# Side-chain swaps in a nanobody against a Cytophagales Rieske protein

The target is a Rieske domain-containing protein from Cytophagales.

Target sequence: MKTFTLGQSREQVMALIPDRGIKLVQLGTVKICVSRLGNEFFAFETLCPHQKTPLHQGQVTGLAEVICPLHHFRFDLHTGQVRSGNCAELKVYKNLLCEEGLQIFI

Starting nanobody, numbered sequentially rather than by an antibody scheme: QVQLQESGGGLVQPGGSLRLSCAASGFTFSSDDMYWVRQAPEKGLEWVSTIWYDGSITYYKDSVKGRFTVSRDNAKNTLYLQMNSLKPEDAAQYYCAKLLGDYINEPDIYASRGQGTQVTVSS

Predicted structure:
Amino acid sequence: MKTFTLGQSREQVMALIPDRGIKLVQLGTVKICVSRLGNEFFAFETLCPHQKTPLHQGQVTGLAEVICPLHHFRFDLHTGQVRSGNCAELKVYKNLLCEEGLQIFI
Amino acid sequence: QVQLQESGGGLVQPGGSLRLSCAASGFTFSSDDMYWVRQAPEKGLEWVSTIWYDGSITYYKDSVKGRFTVSRDNAKNTLYLQMNSLKPEDAAQYYCAKLLGDYINEPDIYASRGQGTQVTVSS
Repeated sequence: MKTFTLGQSREQVMALIPDRGIKLVQLGTVKICVSRLGNEFFAFETLCPHQKTPLHQGQVTGLAEVICPLHHFRFDLHTGQVRSGNCAELKVYKNLLCEEGLQIFI
Repeated sequence: QVQLQESGGGLVQPGGSLRLSCAASGFTFSSDDMYWVRQAPEKGLEWVSTIWYDGSITYYKDSVKGRFTVSRDNAKNTLYLQMNSLKPEDAAQYYCAKLLGDYINEPDIYASRGQGTQVTVSS
């Protein structure tokens, strides 16, 4: 398990990741998606499990789900569980928002 | 090719004000969130402020909240930073920056930036 840090402070990370937005984030040699709902952050794999569609082009719902833009499969951002669709679960990564930025455990 | 050119820096007394400008070209300015960052001598880049592409939402580093105001004029492709109640710790080279769409590359988040403009606060 490796720990990566995005940003330099809580406020900067909030400014980088818009509410209900999704960013494609390169952390050294690792690439992930990072999204936010209110004050809660989510980190997950970049490609939809179904057809490998880039998830940063999708949407985040108020129910903490990401919607793949191609076939609109929905995945729970806390667990990766498929909420709508027929495919493998989404790989999600633990994170912790600190005063030094967003820590992501991969 | 993306071009960002900062101006408006200078020497000011503590408590004074400056207004920075950033002229943008080579991209669709109105489609990109914009960032102000600064760098003091022998220190790393420090995030100062963010403004969304349409100007609807702004963010500030805690130490500048209430003193600095970021704004943009999308018709003129220009970003602004109004700096009031300036303090010696605000002295730095100020840059405007953008991201590459929805892409963020640590630790080089603000690599797309201009040459900067110097703000000096004399005691």

All structures and binding effects here are computer predictions, not measurements.

## Mutant 1: D102I and I104V

With D102I and I104V, both in the binder's CDR3 loop, predicted affinity is far lower, so the starting sequence remains the working design.

Before the swaps, binder Asp102 forms a salt bridge with target Lys23 and a backbone hydrogen bond with target Leu24. Binder Ile104 nestles against the target's Leu16, Lys23 and Val25, while its backbone pairs with their neighbours Leu24 and Gln26. The mutant has no reliable placement. Isoleucine at 102 cannot make the salt bridge and valine at 104 fills less space, so either could be responsible.

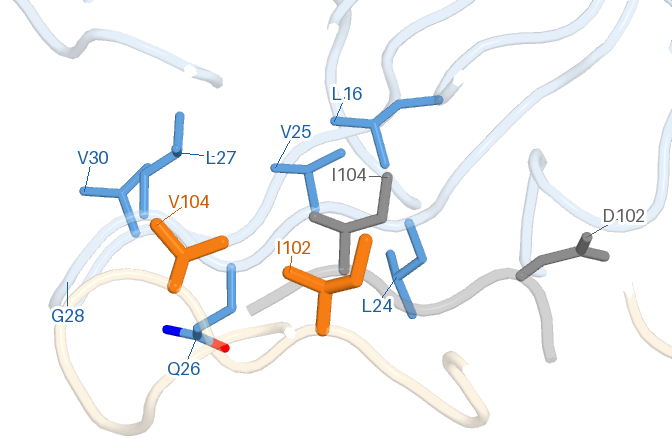
D102I and I104V are overlaid on the earlier pose near target Leu16, Leu24, Val25 and Gln26, with old side chains gray, new ones orange and target residues blue. Dashes in these pictures mark polar contacts in a single prediction; the text goes by what most predictions agree on, which may be fewer bonds.

## Mutant 2: Y103L

The CDR3 swap Y103L ranks lower than the working design and is dropped. Binder Tyr103 lies against target Leu24 and Gln26, which project from the same face of a strand. Leucine keeps the hydrophobic character, but the docking becomes uncertain. A broad, flat ring may cover this surface better than a short, branched chain.

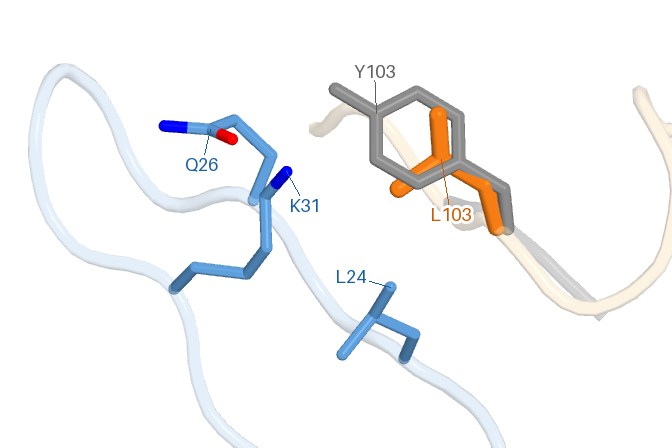
Y103L is shown with target Leu24, Gln26 and Lys31.

## Mutant 3: N105S and P107D

Together, N105S and P107D in CDR3 are predicted to boost binding, and both enter the working design.

The local contacts do not explain the gain. Binder Asn105 rests against target Gln26, which the smaller serine only grazes, and neither proline nor aspartate at 107 consistently meets the target. Elsewhere, binder Tyr59 gains contact with target Glu11, and binder Asp62 no longer sits near that like charge. Binder Glu106, however, loses a hydrogen bond to the backbone of target Gly7. This comparison alone cannot credit either swap.

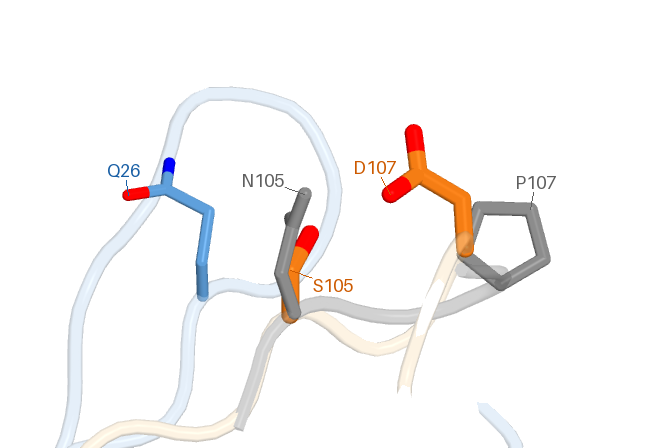
N105S and P107D appear with target Gln26.

## Mutant 4: Y35G and D102N

Combining Y35G in CDR1 with D102N in CDR3 is expected to hurt badly, and neither is kept.

Binder Tyr35 only brushes Ala15 and Leu16 on a target helix, though its ring may also support nearby binder side chains, as glycine could not. Asparagine at 102 preserves aspartate's shape but lacks the charge that attracts target Lys23. Both losses are plausible causes, and there is no dependable structure of the mutant complex to inspect.

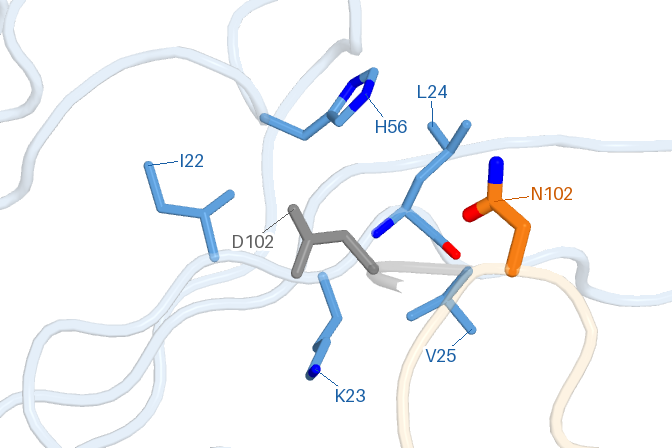
D102N is superimposed on the earlier pose among target Ile22, Lys23, Leu24 and His56.

## Mutant 5: S105N

Predicted affinity is higher when S105N restores the original asparagine, and this becomes the working design. Binder Asn105 again makes full contact with target Gln26, probably because its amide reaches farther than serine's hydroxyl.

This also untangles mutant 3. The working design now differs from the start only by P107D and ranks above it, so that swap earns the credit, although it makes no lasting contact. An effect on loop shape or overall charge is possible.

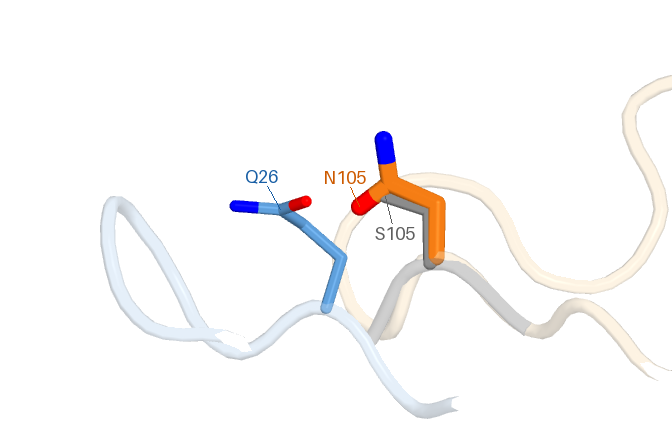
S105N is drawn beside target Gln26.

## Mutant 6: Y103D

Y103D is predicted to diminish binding sharply, so the binder keeps Tyr103. The swap replaces the ring covering target Leu24 and Gln26 with a short carboxylate, and no trustworthy complex emerges. Aspartate offers little nonpolar surface and is costly to shield from water, which may explain why the drop is steeper than with leucine.

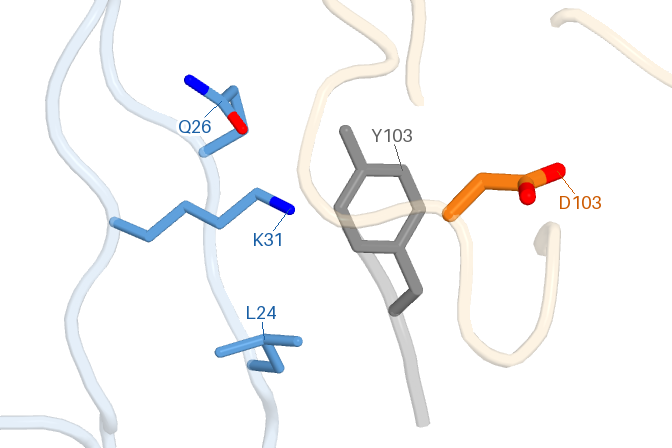
Y103D is laid over the earlier pose next to target Leu24, Gln26 and Lys31.

## Mutant 7: Y59D and N105V

The mutant carrying Y59D in CDR2 and N105V in CDR3 ranks far lower and is set aside.

Binder Tyr59 spans Glu11, Met14 and Ala15 on the target helix. Aspartate would shrink that contact and bring negative charge toward target Glu11. Valine at 105, meanwhile, removes the polar amide beside target Gln26. The mutant's position on the target is unresolved, and the two effects cannot be separated.

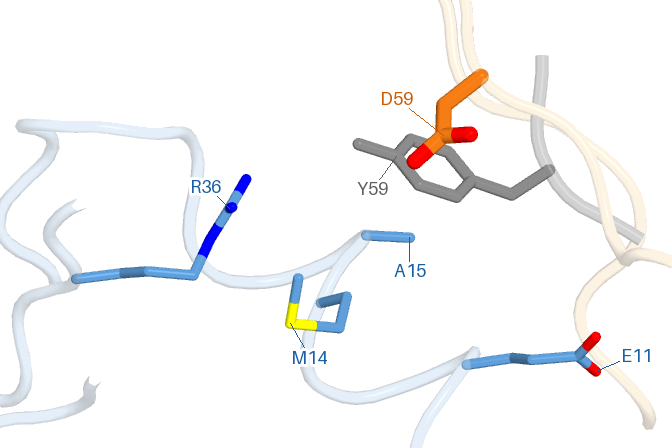
Y59D is shown with target Glu11, Met14, Ala15 and Arg36.

## Mutant 8: Y59W and E106F

Y59W with E106F gives much lower predicted affinity, leaving the working design unchanged.

Binder Trp59 touches the same helix residues as tyrosine. In CDR3, Phe106 retains glutamate's contacts with target Leu6 and Leu27 and its backbone bond to target Gln26, and also reaches target Phe4 and Thr5. However, binder Asn105 loses its contact with that glutamine, and binder Asp62 again approaches the like charge of target Glu11. The bulkier rings may shift the binder's seating, so touching more residues need not mean a better fit.

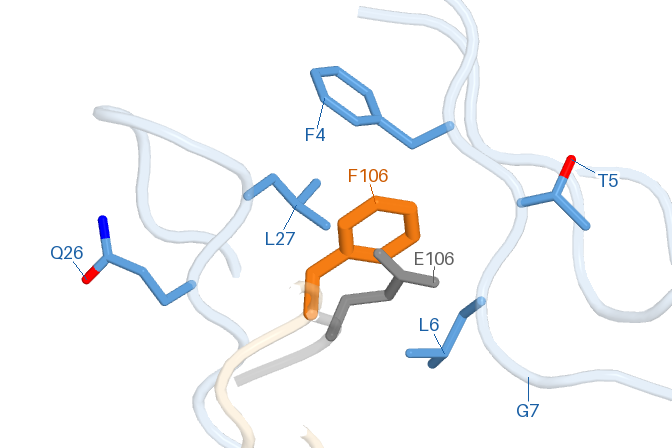
E106F appears among target Phe4, Thr5, Leu6, Gln26 and Leu27.

## Mutant 9: Y59F and I104P

A large loss of binding is predicted for Y59F plus I104P, and the pair is discarded.

Phenylalanine at binder position 59 removes only a hydroxyl. Proline at 104 is more drastic: it has no backbone NH, so it could not fully reproduce isoleucine's hydrogen bonds with target Leu24 and Gln26. That makes proline the likelier cause, though neither swap is tested alone and the mutant cannot be placed with confidence.

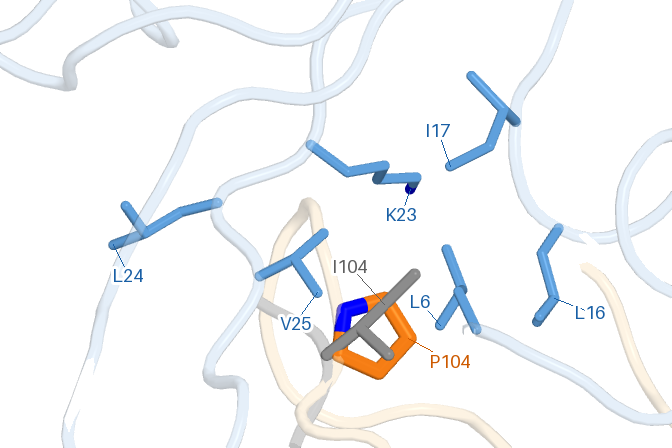
I104P is overlaid on the earlier pose near target Leu16, Lys23, Leu24 and Val25.

## Mutant 10: Y103F and I104L

Y103F and I104L together rank far below the working design, and neither is carried forward.

Both are conservative swaps, yet the complex becomes uncertain. Phenylalanine drops the hydroxyl from the ring beside target Leu24 and Gln26. Leucine has isoleucine's volume but branches one carbon farther out, which may fit poorly between target Leu16 and Lys23. Isoleucine also favors the extended backbone that strand pairing requires.

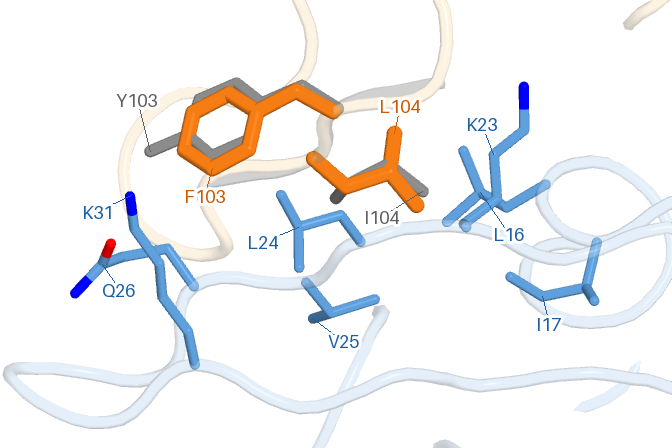
Y103F and I104L are drawn with target Leu16, Lys23, Leu24, Val25 and Gln26.

## Mutant 11: N105T

On its own, N105T is expected to hurt considerably, so asparagine stays. Binder Asn105 leans on target Gln26, whereas the threonine mutant has no credible docking. Threonine is polar too, but it is shorter and branches next to the backbone. Taken with serine's result, this suggests that asparagine's reach and shape matter more than polarity alone.

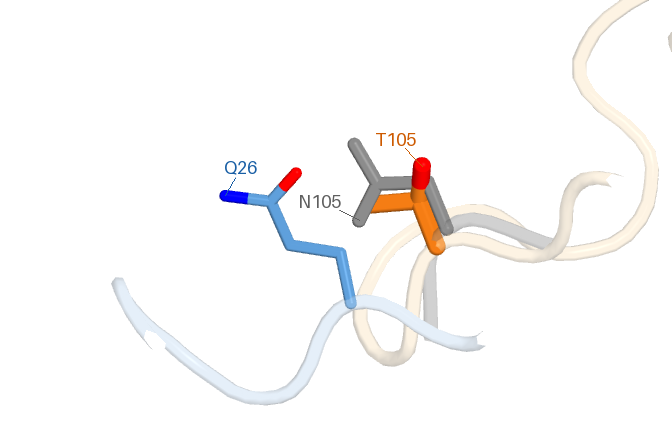
N105T is shown next to target Gln26.

## Mutant 12: T50I and Y59V

Predicted affinity falls steeply with the CDR2 swaps T50I and Y59V, and both are dropped.

Binder Thr50 and Tyr59 each contact target Ala15, whose tiny side chain lets the helix come close. Isoleucine at 50 may crowd that spot, while valine at 59 probably cannot stretch across target Glu11 and Met14. Without a well-defined complex, both ideas remain conjecture.

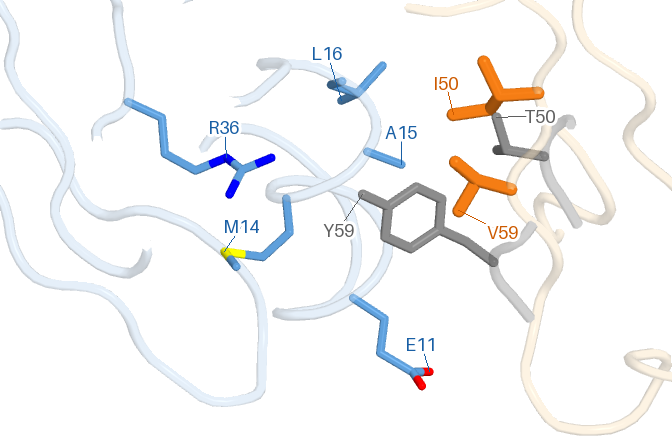
T50I and Y59V appear with target Glu11, Met14, Ala15 and Leu16.

## Mutant 13: D102P

D102P is predicted to diminish binding greatly, and the working design retains aspartate.

Binder Pro102 keeps the backbone hydrogen bond with target Leu24 and picks up contact with target His56. The salt bridge to target Lys23 disappears, however, and binder Tyr59 loses touch with target Glu11. Every mutant lacking Asp102 has fared poorly, and this single swap best supports the inference that its charge matters, although proline's rigidity may contribute.

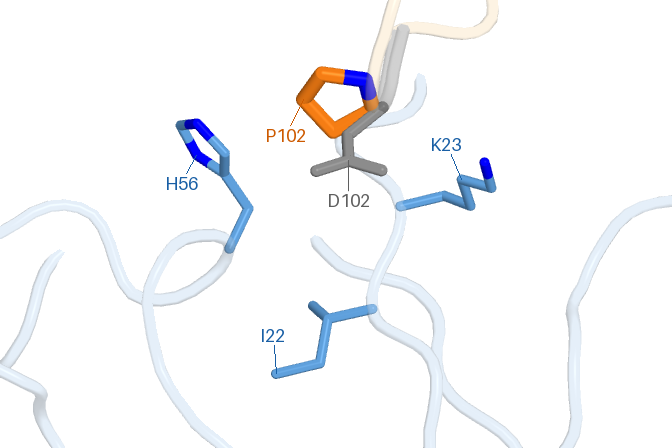
D102P is drawn with target Ile22, Lys23 and His56.

## Mutant 14: Y59K

The Y59K mutant ranks much lower and is not kept. Where binder Tyr59 covers target Glu11, Met14 and Ala15, lysine holds only the alanine. It forms no salt bridge with the glutamate and instead sits near the positive charge of target Arg36. Lost surface and repulsion probably both count against it.

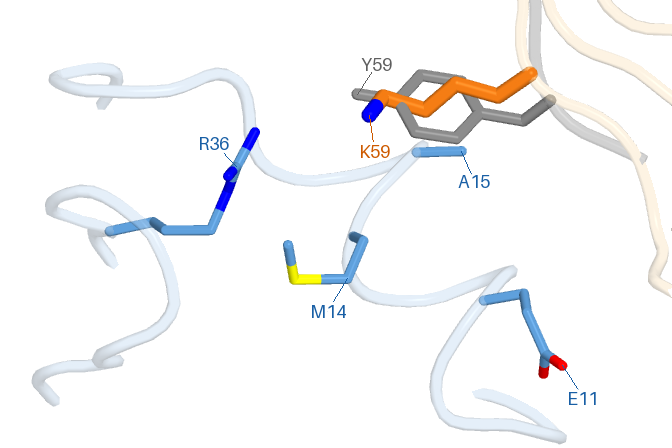
Y59K is shown among target Glu11, Met14, Ala15 and Arg36.

## Mutant 15: W52R

W52R in CDR2 is predicted to boost binding greatly, and it joins the working design.

Binder Trp52 simply rests on target Pro18. Arginine preserves that contact and adds hydrogen bonds to the backbone of target Met14 and Ala15. These lie near the helix's C-terminal end, where carbonyl oxygens often lack partners and suit a positively charged donor. Binder Arg52 is also close to target Arg36, but the new bonds apparently outweigh that repulsion.

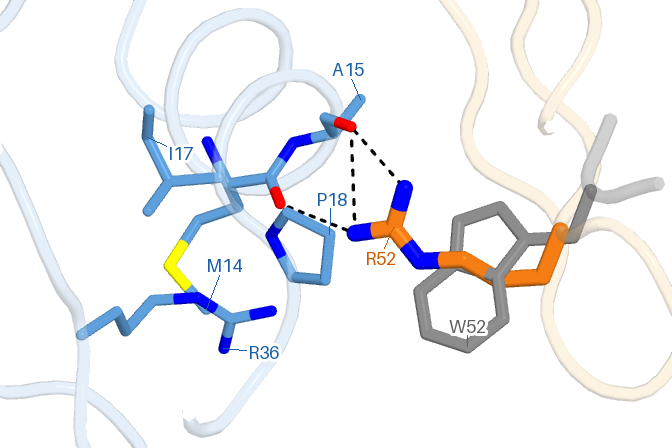
W52R appears with target Met14, Ala15, Pro18 and Arg36.

## Mutant 16: R52W and I104L

With R52W and I104L, predicted affinity is far lower, so the working design stands.

Tryptophan at binder position 52 gives up arginine's bonds to the target helix, while leucine at 104 reshapes the side chain facing target Leu16, Lys23 and Val25. Both probably cost something. This sequence differs from mutant 5 only by I104L, yet unlike that design it has no reliable placement, suggesting that leucine itself fits poorly.

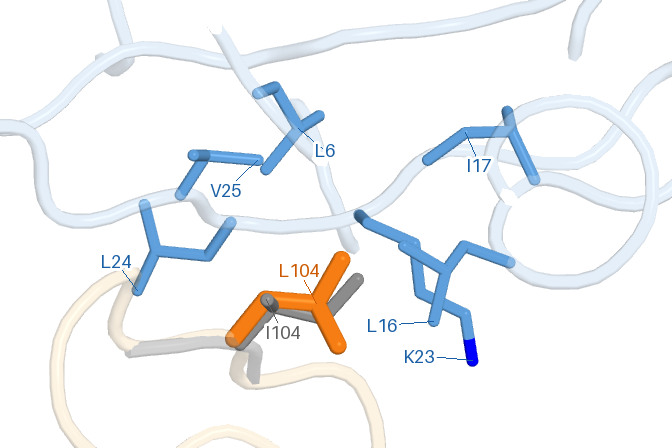
I104L is drawn near target Leu16, Lys23, Leu24 and Val25.

## The resulting design

The best design is mutant 15, which carries W52R and P107D. It ranks far above the start, and its interface is predicted with confidence.

Final sequence: QVQLQESGGGLVQPGGSLRLSCAASGFTFSSDDMYWVRQAPEKGLEWVSTIRYDGSITYYKDSVKGRFTVSRDNAKNTLYLQMNSLKPEDAAQYYCAKLLGDYINEDDIYASRGQGTQVTVSS

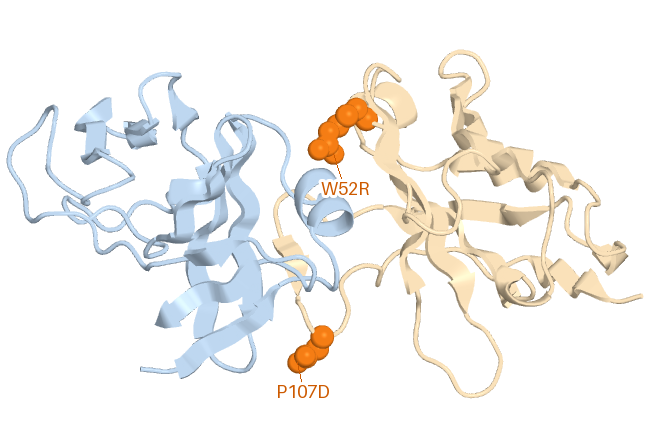
The whole final complex shows the target in pale blue and the binder in pale orange, with binder Arg52 and Asp107 as orange spheres.

## What this target wants from a binder

Along the target strand, the predictions favor a CDR3 whose backbone pairs with target Leu24 and Gln26 through binder positions 102, 104 and 106. The preferred side chains are a negative aspartate at 102 for target Lys23, tyrosine's broad ring at 103, isoleucine's particular branching at 104, and asparagine at 105 against target Gln26. Glutamate remains at 106, though its only replacement comes in a pair. Aspartate is favored over proline at 107, apparently indirectly.

At the target helix, the predictions favor arginine at binder position 52 to bond with the backbone, and tyrosine at 59 to cover target Glu11, Met14 and Ala15. Binder Tyr35, Trp47, Thr50, Leu99 and Ile109 complete the packing, while binder Lys65 pairs with target Glu11 and binder Tyr110 hydrogen-bonds to target Gln12. None of these supporting residues is tested alone.

The predictions argue against removing the charge at binder position 102, losing the ring at 59 or 103, reshaping 104, or shortening 105. Enlarging 59 and 106 together is also disfavored, even though it adds contacts.